Minibinder variants against a bacterial DUF952 protein

The starting design is a helical binder of 63 residues, set against a bacterial DUF952 domain-containing protein.

Target: MIYHITTGSAWEQAQQSGHYTADSLATEGFIHCSARHQVETVANSFYRDVDDLIVLCIDDNKLTSELKWEDPAHPTPDSPTRPSDDDLFPHVYGIINLDAVKDRVALLRTESGDYALSPDTP

Starting binder: MSERVEERMRRAVPYFRRQFERAGVDVSSPEGRERLFRYIAGFLLPDEVDEEEAYRFFLELLQ

The two are predicted to dock like this:
């Protein structure tokens, strides 16, 4: 399971067009996704005050586009440290087919105003 | 106001900067700076964040 943070309006647009895309596909060649343990950090770093925020839960076995787990820094074997698996982000190199989206979840607001993912999220 | 963009950049930049530096990327170089910002910018919502304003805060945070 991989996760993609987006807006309700972007998801509605995808349902009308028949597939999900994001601007990063044109600019970087892939759509940014997250592992479960990365969702809260990304949400609170980039989207804290976004009112229409949702998380797409994506079955990576159903993706039609190539999925790569990559370190954003693209370290070489000569790099000072070896990346851990926790540093890898899932990048989808193409559109996300809608039948790969198994669920949509809202993020919970804590008393501090930070987003938290429900413990029940797959 | 630009306070929301500044706050978002203040949260995002140190996290990814640390990962890039561990990988041996010199984020003070023009090439390293461009790679780091381009990755961060891929998360930004274009309707919510002006990329030029985000880049300005990004440069300030690297100092």
């Amino acid at each position: 399971m991989i996760y993609h943070i987006t807006t309700g309006s972007a998801w509605e647009q995808a349902q009308q067009s028949g597939h999900y895309t994001a601007d990063s596909l044109a600019t970087e060649g892939f759509i940014h996704c997250s592992a479960r343990h990365q969702v809260e950090t990304v949400a609170n770093s980039f989207y804290r005050d976004v009112d229409d925020l949702i998380v797409l839960c994506i079955d990576d076995n159903k993706l039609t586009s190539e999925l790569k787990w990559e370190d954003p820094a693209h370290p070489t074997p000569d790099s000072p440290t070896r990346p851990s698996d926790d540093d890898l982000f899932p990048h989808v190199y193409g559109i996300i087919n809608l039948d790969a989206v198994k669920d949509r979840v809202a993020l919970l607001r804590t008393e501090s105003g930070d987003y938290a993912l429900s413990p029940d999220t797959p | 106001m630009s306070e929301r963009v500044e706050e978002r950049m203040r949260r995002a930049v140190p996290y990814f900067r640390r990962q890039f530096e561990r990988a041996g990327v010199d984020v003070s170089s023009p090439e390293g700076r461009e790679r780091l910002f381009r990755y961060i910018a891929g998360f930004l919502l274009p309707d919510e964040v002006d990329e030029e304003e985000a880049y300005r805060f990004f440069l300030e945070l690297l100092q």

Its first two helices make most of the contacts. Binder Arg8, Ala12, Phe16, Ile40 and Phe43 surround target Phe46, while binder Gln19, Phe20 and Tyr39 meet the target loop around Pro72. All structures and binding effects here come from computation, not experiment. Each variant is built on, and compared with, the best design so far, called the incumbent. Swapped residues are always the binder's, and their contact partners the target's.

1. R11S and L44I. Arg11 lies against target Ser45 and the like-charged Arg48, and Leu44 grazes Phe46. Computed binding goes down, and the variant cannot be placed reliably. Serine may be too short to replace arginine's packing, though it relieves the charge repulsion.

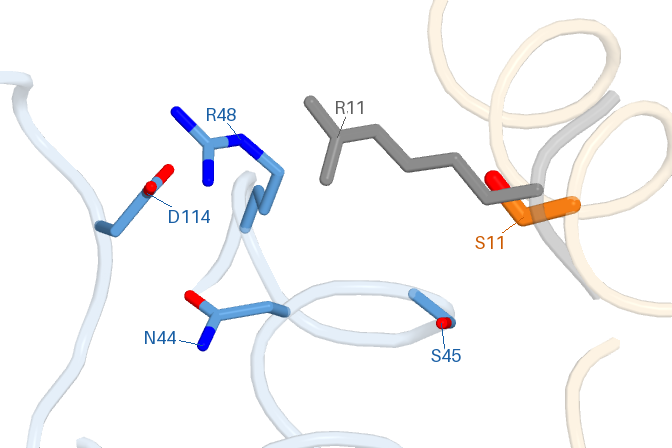
R11S near target Ser45, Arg48 and Asp114, with the old side chain gray, the new one orange and target residues blue. In every panel, a dashed line is a polar contact in that particular model; the discussion ignores those that don't recur across predictions.

2. R8W, F16Y and R35K. Arg8 and Phe16 rest on target Phe46, Phe16 also meets Phe89, and Arg35 hydrogen-bonds to the Ala73 backbone. The modelled interface deteriorates, leaving the pose uncertain. Extra bulk or a buried hydroxyl beside Phe46 could be responsible.

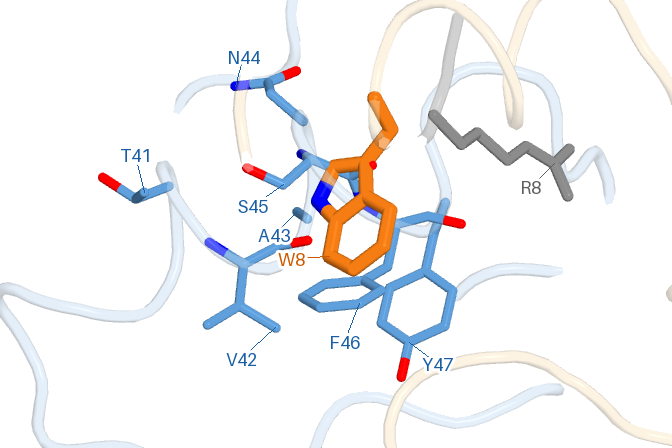
R8W, laid onto the earlier pose, near target Ser45, Phe46 and Tyr47.

3. R4A, F20Y and L45M. Arg4 touches target Asp49, Phe20 covers Pro72 and Ala73, and Leu45 meets Tyr47 and Val50. Predicted affinity decreases, and no dependable pose emerges. Tyrosine's hydroxyl may suit the nonpolar loop contact poorly.

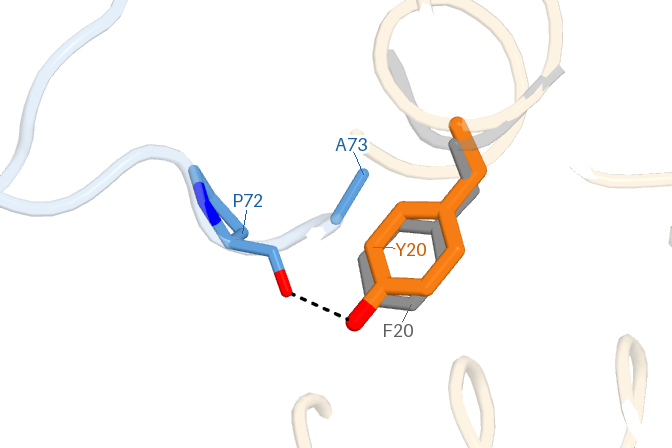
F20Y beside target Pro72 and Ala73.

4. F20L, R22L and V25H. Phe20 sits on target Pro72 and Ala73, Arg22 bonds with Thr81 and Asp87, and Val25 brushes Ala73. The set is predicted to be very harmful, with no trustworthy placement. Losing both an aromatic ring and a salt bridge plausibly loosens this end.

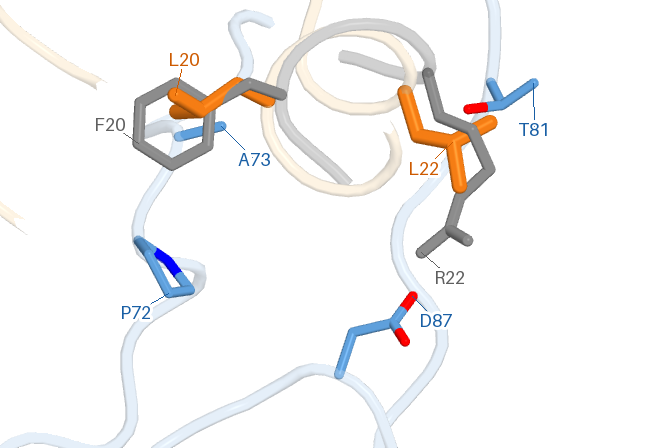
R22L and F20L, laid onto the earlier pose, with target Pro72, Ala73, Thr81 and Asp87.

5. A12S, F20Y and F43A. Ala12 touches target Phe46, Phe20 touches Pro72 and Ala73, and Phe43 spans His32, Val42 and Phe46, its backbone bonding to Tyr47. Computed binding goes down sharply and the pose is unresolved. Alanine at 43 probably leaves a gap, while serine adds polarity beside Phe46.

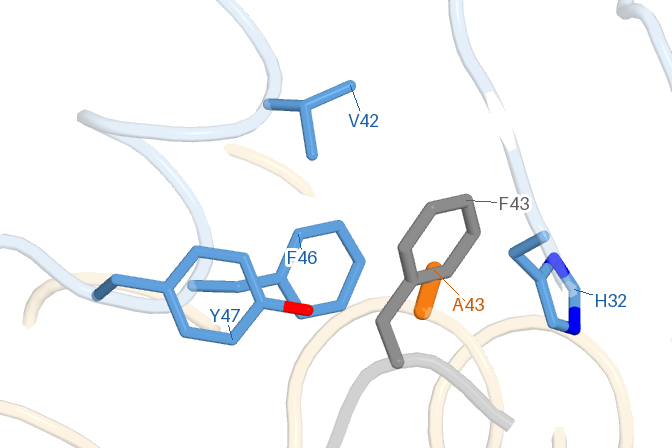
F43A, laid onto the earlier pose, with target His32, Val42, Phe46 and Tyr47.

6. Q19I, F43R and P46R. Gln19 touches target Pro72 and hydrogen-bonds to Asp71 and the Asp87 backbone. Phe43 lies on His32, Val42 and Phe46, and Pro46 on Asp23. The modelled interface improves, making this the incumbent. Ile19 fits against Pro72, Asp87 and Phe89, Arg43 retains His32 and Phe46, and Arg46 finds no stable partner. Nonpolar packing at 19 may outweigh the lost hydrogen bonds, including one from binder Tyr39 to target His91.

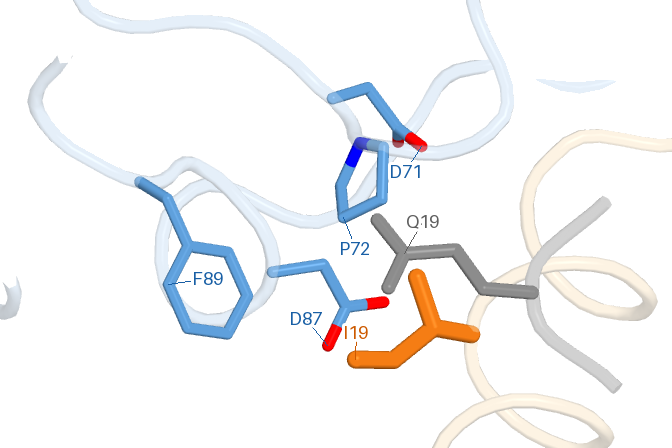
Q19I among target Asp71, Pro72, Asp87 and Phe89.

7. G42A and L45K. Neither Gly42 nor Leu45 consistently touches the target in the incumbent. Predicted affinity increases, and both swaps are kept. Ala42 just reaches target Glu28, Lys45 stays free, and binder Arg4 gains a salt bridge to target Asp49. Alanine may also steady the second helix, since it favors helices more than glycine does.

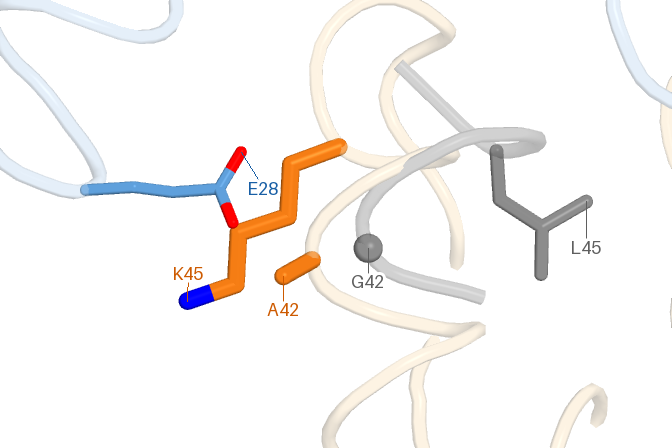
G42A and L45K, with target Glu28.

8. R22K and Y39S. Arg22 pairs with target Asp87, and Tyr39 leans on Pro72. The pair is predicted to be harmful. Lys22 preserves the salt bridge, but Ser39 scarcely reaches Pro72, and binder Phe16 loses target Phe89. Thinner packing seems likelier than charge as the cause.

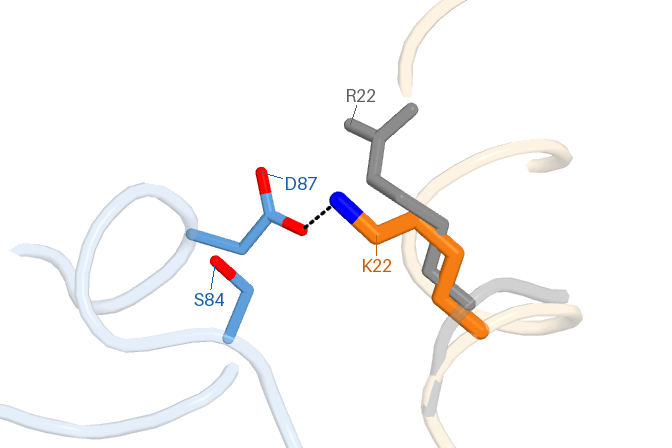
R22K near target Ser84 and Asp87.

9. R43Y and R46M. Arg43 lies across target His32 and Phe46, while Arg46 has no lasting contact. The modelled interface deteriorates badly, and the binder's position becomes uncertain. Removing two positive charges may weaken attraction to this acidic target.

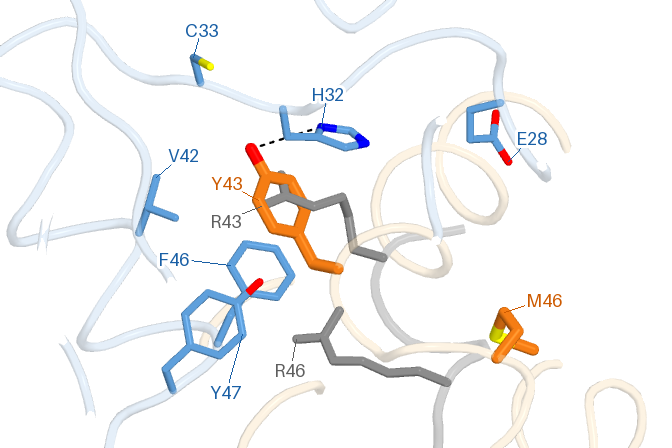
R43Y and R46M near target Glu28, His32, Phe46 and Tyr47.

10. Y15R, Y39F and I40V. Tyr15 covers target Thr41 and Phe89, Tyr39 meets Pro72, and Ile40 skims Phe46. Predicted affinity decreases greatly, without a credible pose. The least conservative swap, Y15R, is a suspect because it replaces a ring with a charge beside Phe89.

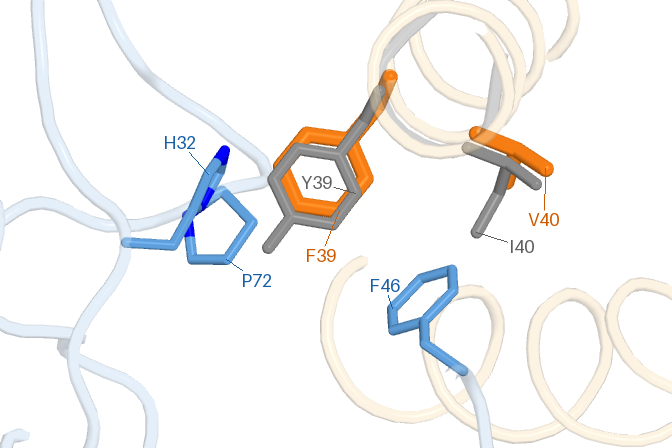
Y39F and I40V, laid onto the earlier pose, with target His32, Phe46 and Pro72.

11. R4Q, Y39W and A42K. Arg4 forms a salt bridge with target Asp49, Tyr39 rests on Pro72, and Ala42 grazes Glu28. Computed binding goes down. Trp39 adds contact with Phe46 and Lys42 pairs with Glu28, but Gln4 gives up the bridge and binder Tyr15 loses target Phe89. The larger side chains may shift the helices from their seat.

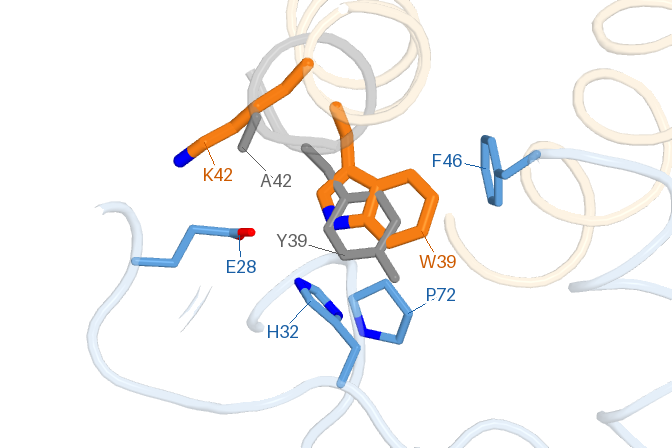
Y39W and A42K with target Glu28, His32, Phe46 and Pro72.

12. I19L, R35H and A42N. Ile19 touches target Pro72, Asp87 and Phe89, Arg35 bonds to the Ala73 backbone, and Ala42 brushes Glu28. These swaps are predicted to be harmful. His35 and Asn42 preserve the old contacts, but Leu19 misses Pro72. Binder Arg4 and Arg8 also lose their salt bridges to target Asp49, suggesting that the first helix shifts.

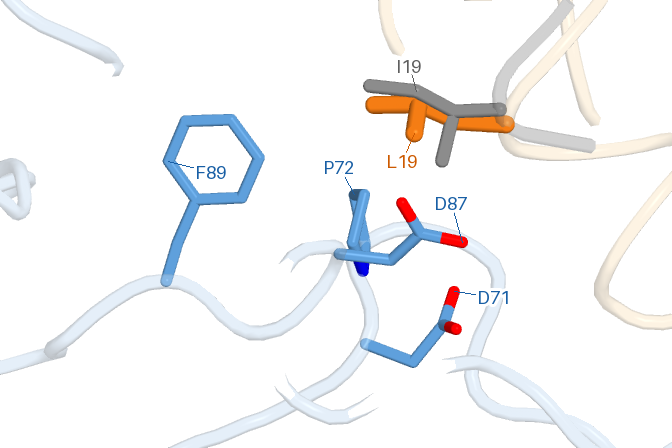
I19L among target Asp71, Pro72, Asp87 and Phe89.

13. A42G and R43F. Both restore starting residues, replacing Ala42 beside target Glu28 and Arg43 on His32 and Phe46. Predicted affinity decreases. Phe43 touches the same partners, and binder Tyr39 regains target His32 and His91. The contacts do not explain the decline; lost charge or helix stability might.

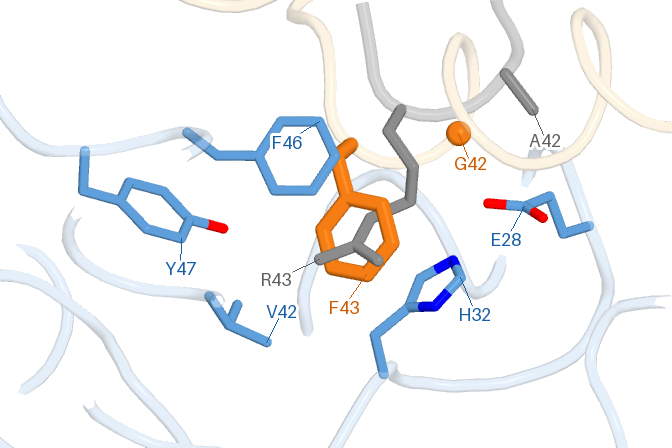
R43F and A42G near target Glu28, His32, Val42 and Phe46.

14. I19M, A42F and R43S. Ile19 sits among target Pro72, Asp87 and Phe89, Ala42 is near Glu28, and Arg43 covers His32 and Phe46. The modelled interface deteriorates severely, with no clear binding position. Serine probably leaves Phe46 underpacked, and phenylalanine may crowd Glu28.

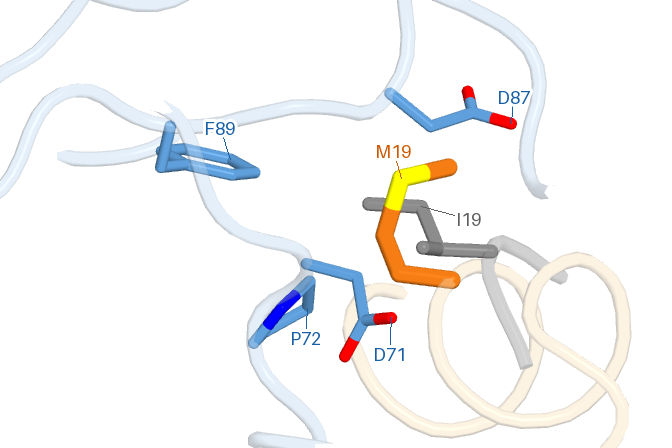
I19M with target Asp71, Pro72, Asp87 and Phe89.

15. R8E, I19L and A23V. Arg8 bonds to target Asp49 and the Phe46 backbone, Ile19 meets Pro72, Asp87 and Phe89, and Ala23 skims Asp71, Ala73 and Thr81. Computed binding goes down steeply, and the placement is unreliable. Glutamate at 8 would be expected to repel Asp49.

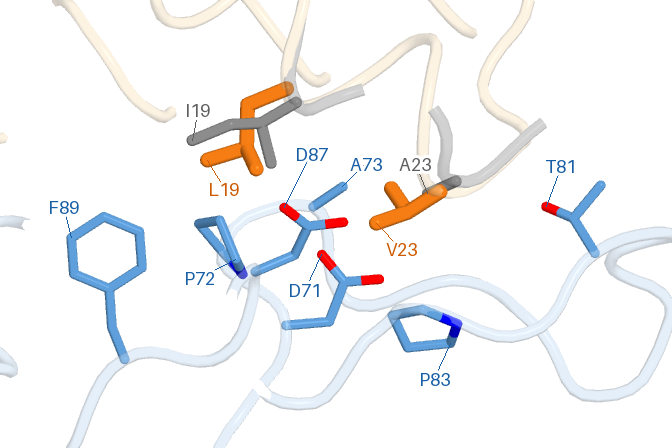
A23V and I19L near target Pro72, Ala73, Thr81, Asp87 and Phe89.

16. R4A, Y39N and E48P. Arg4 pairs with target Asp49, Tyr39 lies on Pro72, and Glu48, in a binder loop, has no regular partner. The combination is predicted to be helpful and becomes the incumbent. Ala4 still touches Asp49, Asn39 hydrogen-bonds to the Pro72 backbone, and Pro48 remains unengaged. Binder Ala23 gains target Arg82 and Pro83, and binder Glu31 bonds to target Ser79, so the target loop may now sit more snugly.

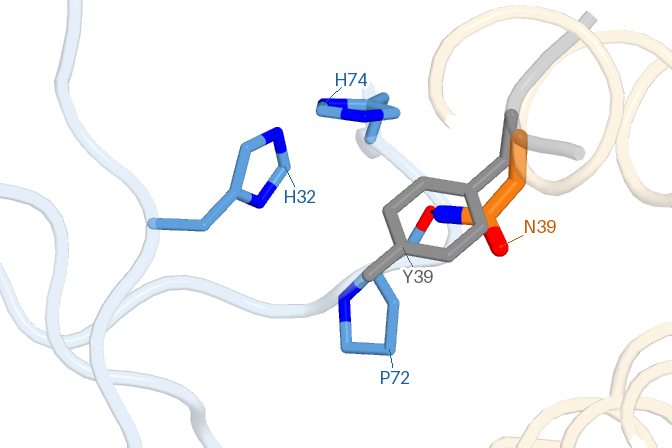
Y39N near target His32, Pro72 and His74.

17. I40V and F57R. Ile40 lightly touches target Phe46, and Phe57, in the third helix, makes no sustained target contact. The modelled interface deteriorates. Val40 still grazes Phe46 and Arg57 stays clear, but binder Arg35 loses its bond to the target's Ser79 backbone. Disturbed packing within the binder is a possible cause.

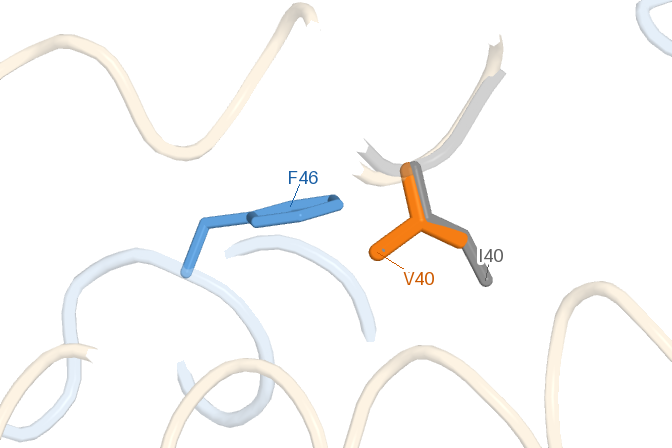
I40V beside target Phe46.

18. R11M and N39S. Arg11 rests on target Ser45 and Arg48 and forms a salt bridge with Asp114, while Asn39 bonds to the Pro72 backbone. Predicted affinity decreases markedly. Ser39 retains that bond, whereas Met11 touches only Asn44 and Ser45. This points toward the loss of arginine's charge and reach.

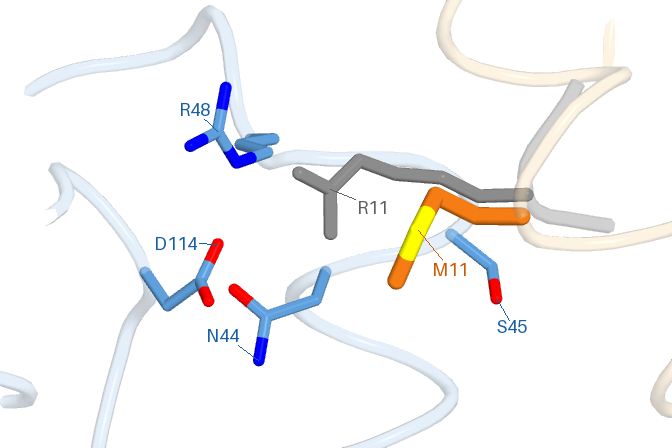
R11M near target Asn44, Ser45, Arg48 and Asp114.

The best design overall is variant 16, carrying R4A, Q19I, Y39N, G42A, F43R, L45K, P46R and E48P. Its pose is predicted with confidence, and its computed binding is far better than the start's.

Final binder: MSEAVEERMRRAVPYFRRIFERAGVDVSSPEGRERLFRNIAARLKRDPVDEEEAYRFFLELLQ

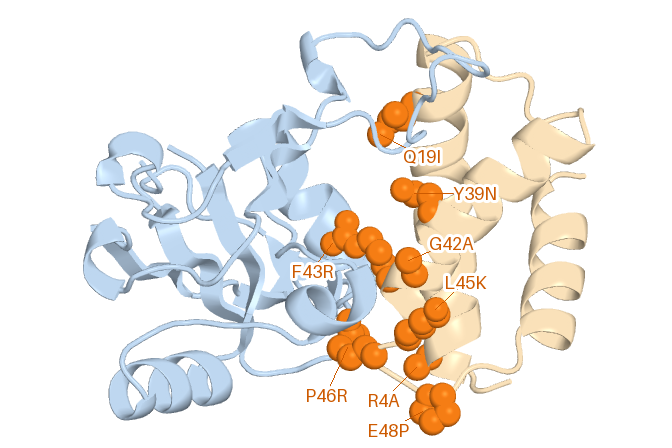
The final complex, with the target pale blue, the binder pale orange and side chains that differ from the start as orange spheres.

Because every variant combines swaps, preferences at single positions remain inferences. The predictions favor a nonpolar center over target Phe46, Pro72 and Phe89, built from binder Ala12, aromatic Tyr15, Phe16 and Phe20, and branched Ile19, with long Arg43 lying across target His32 and Phe46. At the rim they favor binder arginines at 8, 11 and 22, facing target Asp49, Asp114 and Asp87 respectively. Binder Arg35 and Asn39 supply hydrogen bonds to the target's loop backbone, and small Ala42 suits the spot beside target Glu28. The predictions disfavor removing or reversing the charges at binder positions 8, 11 and 22, shortening 43, replacing the rings at 15, 16 and 20, and adding bulk at 42.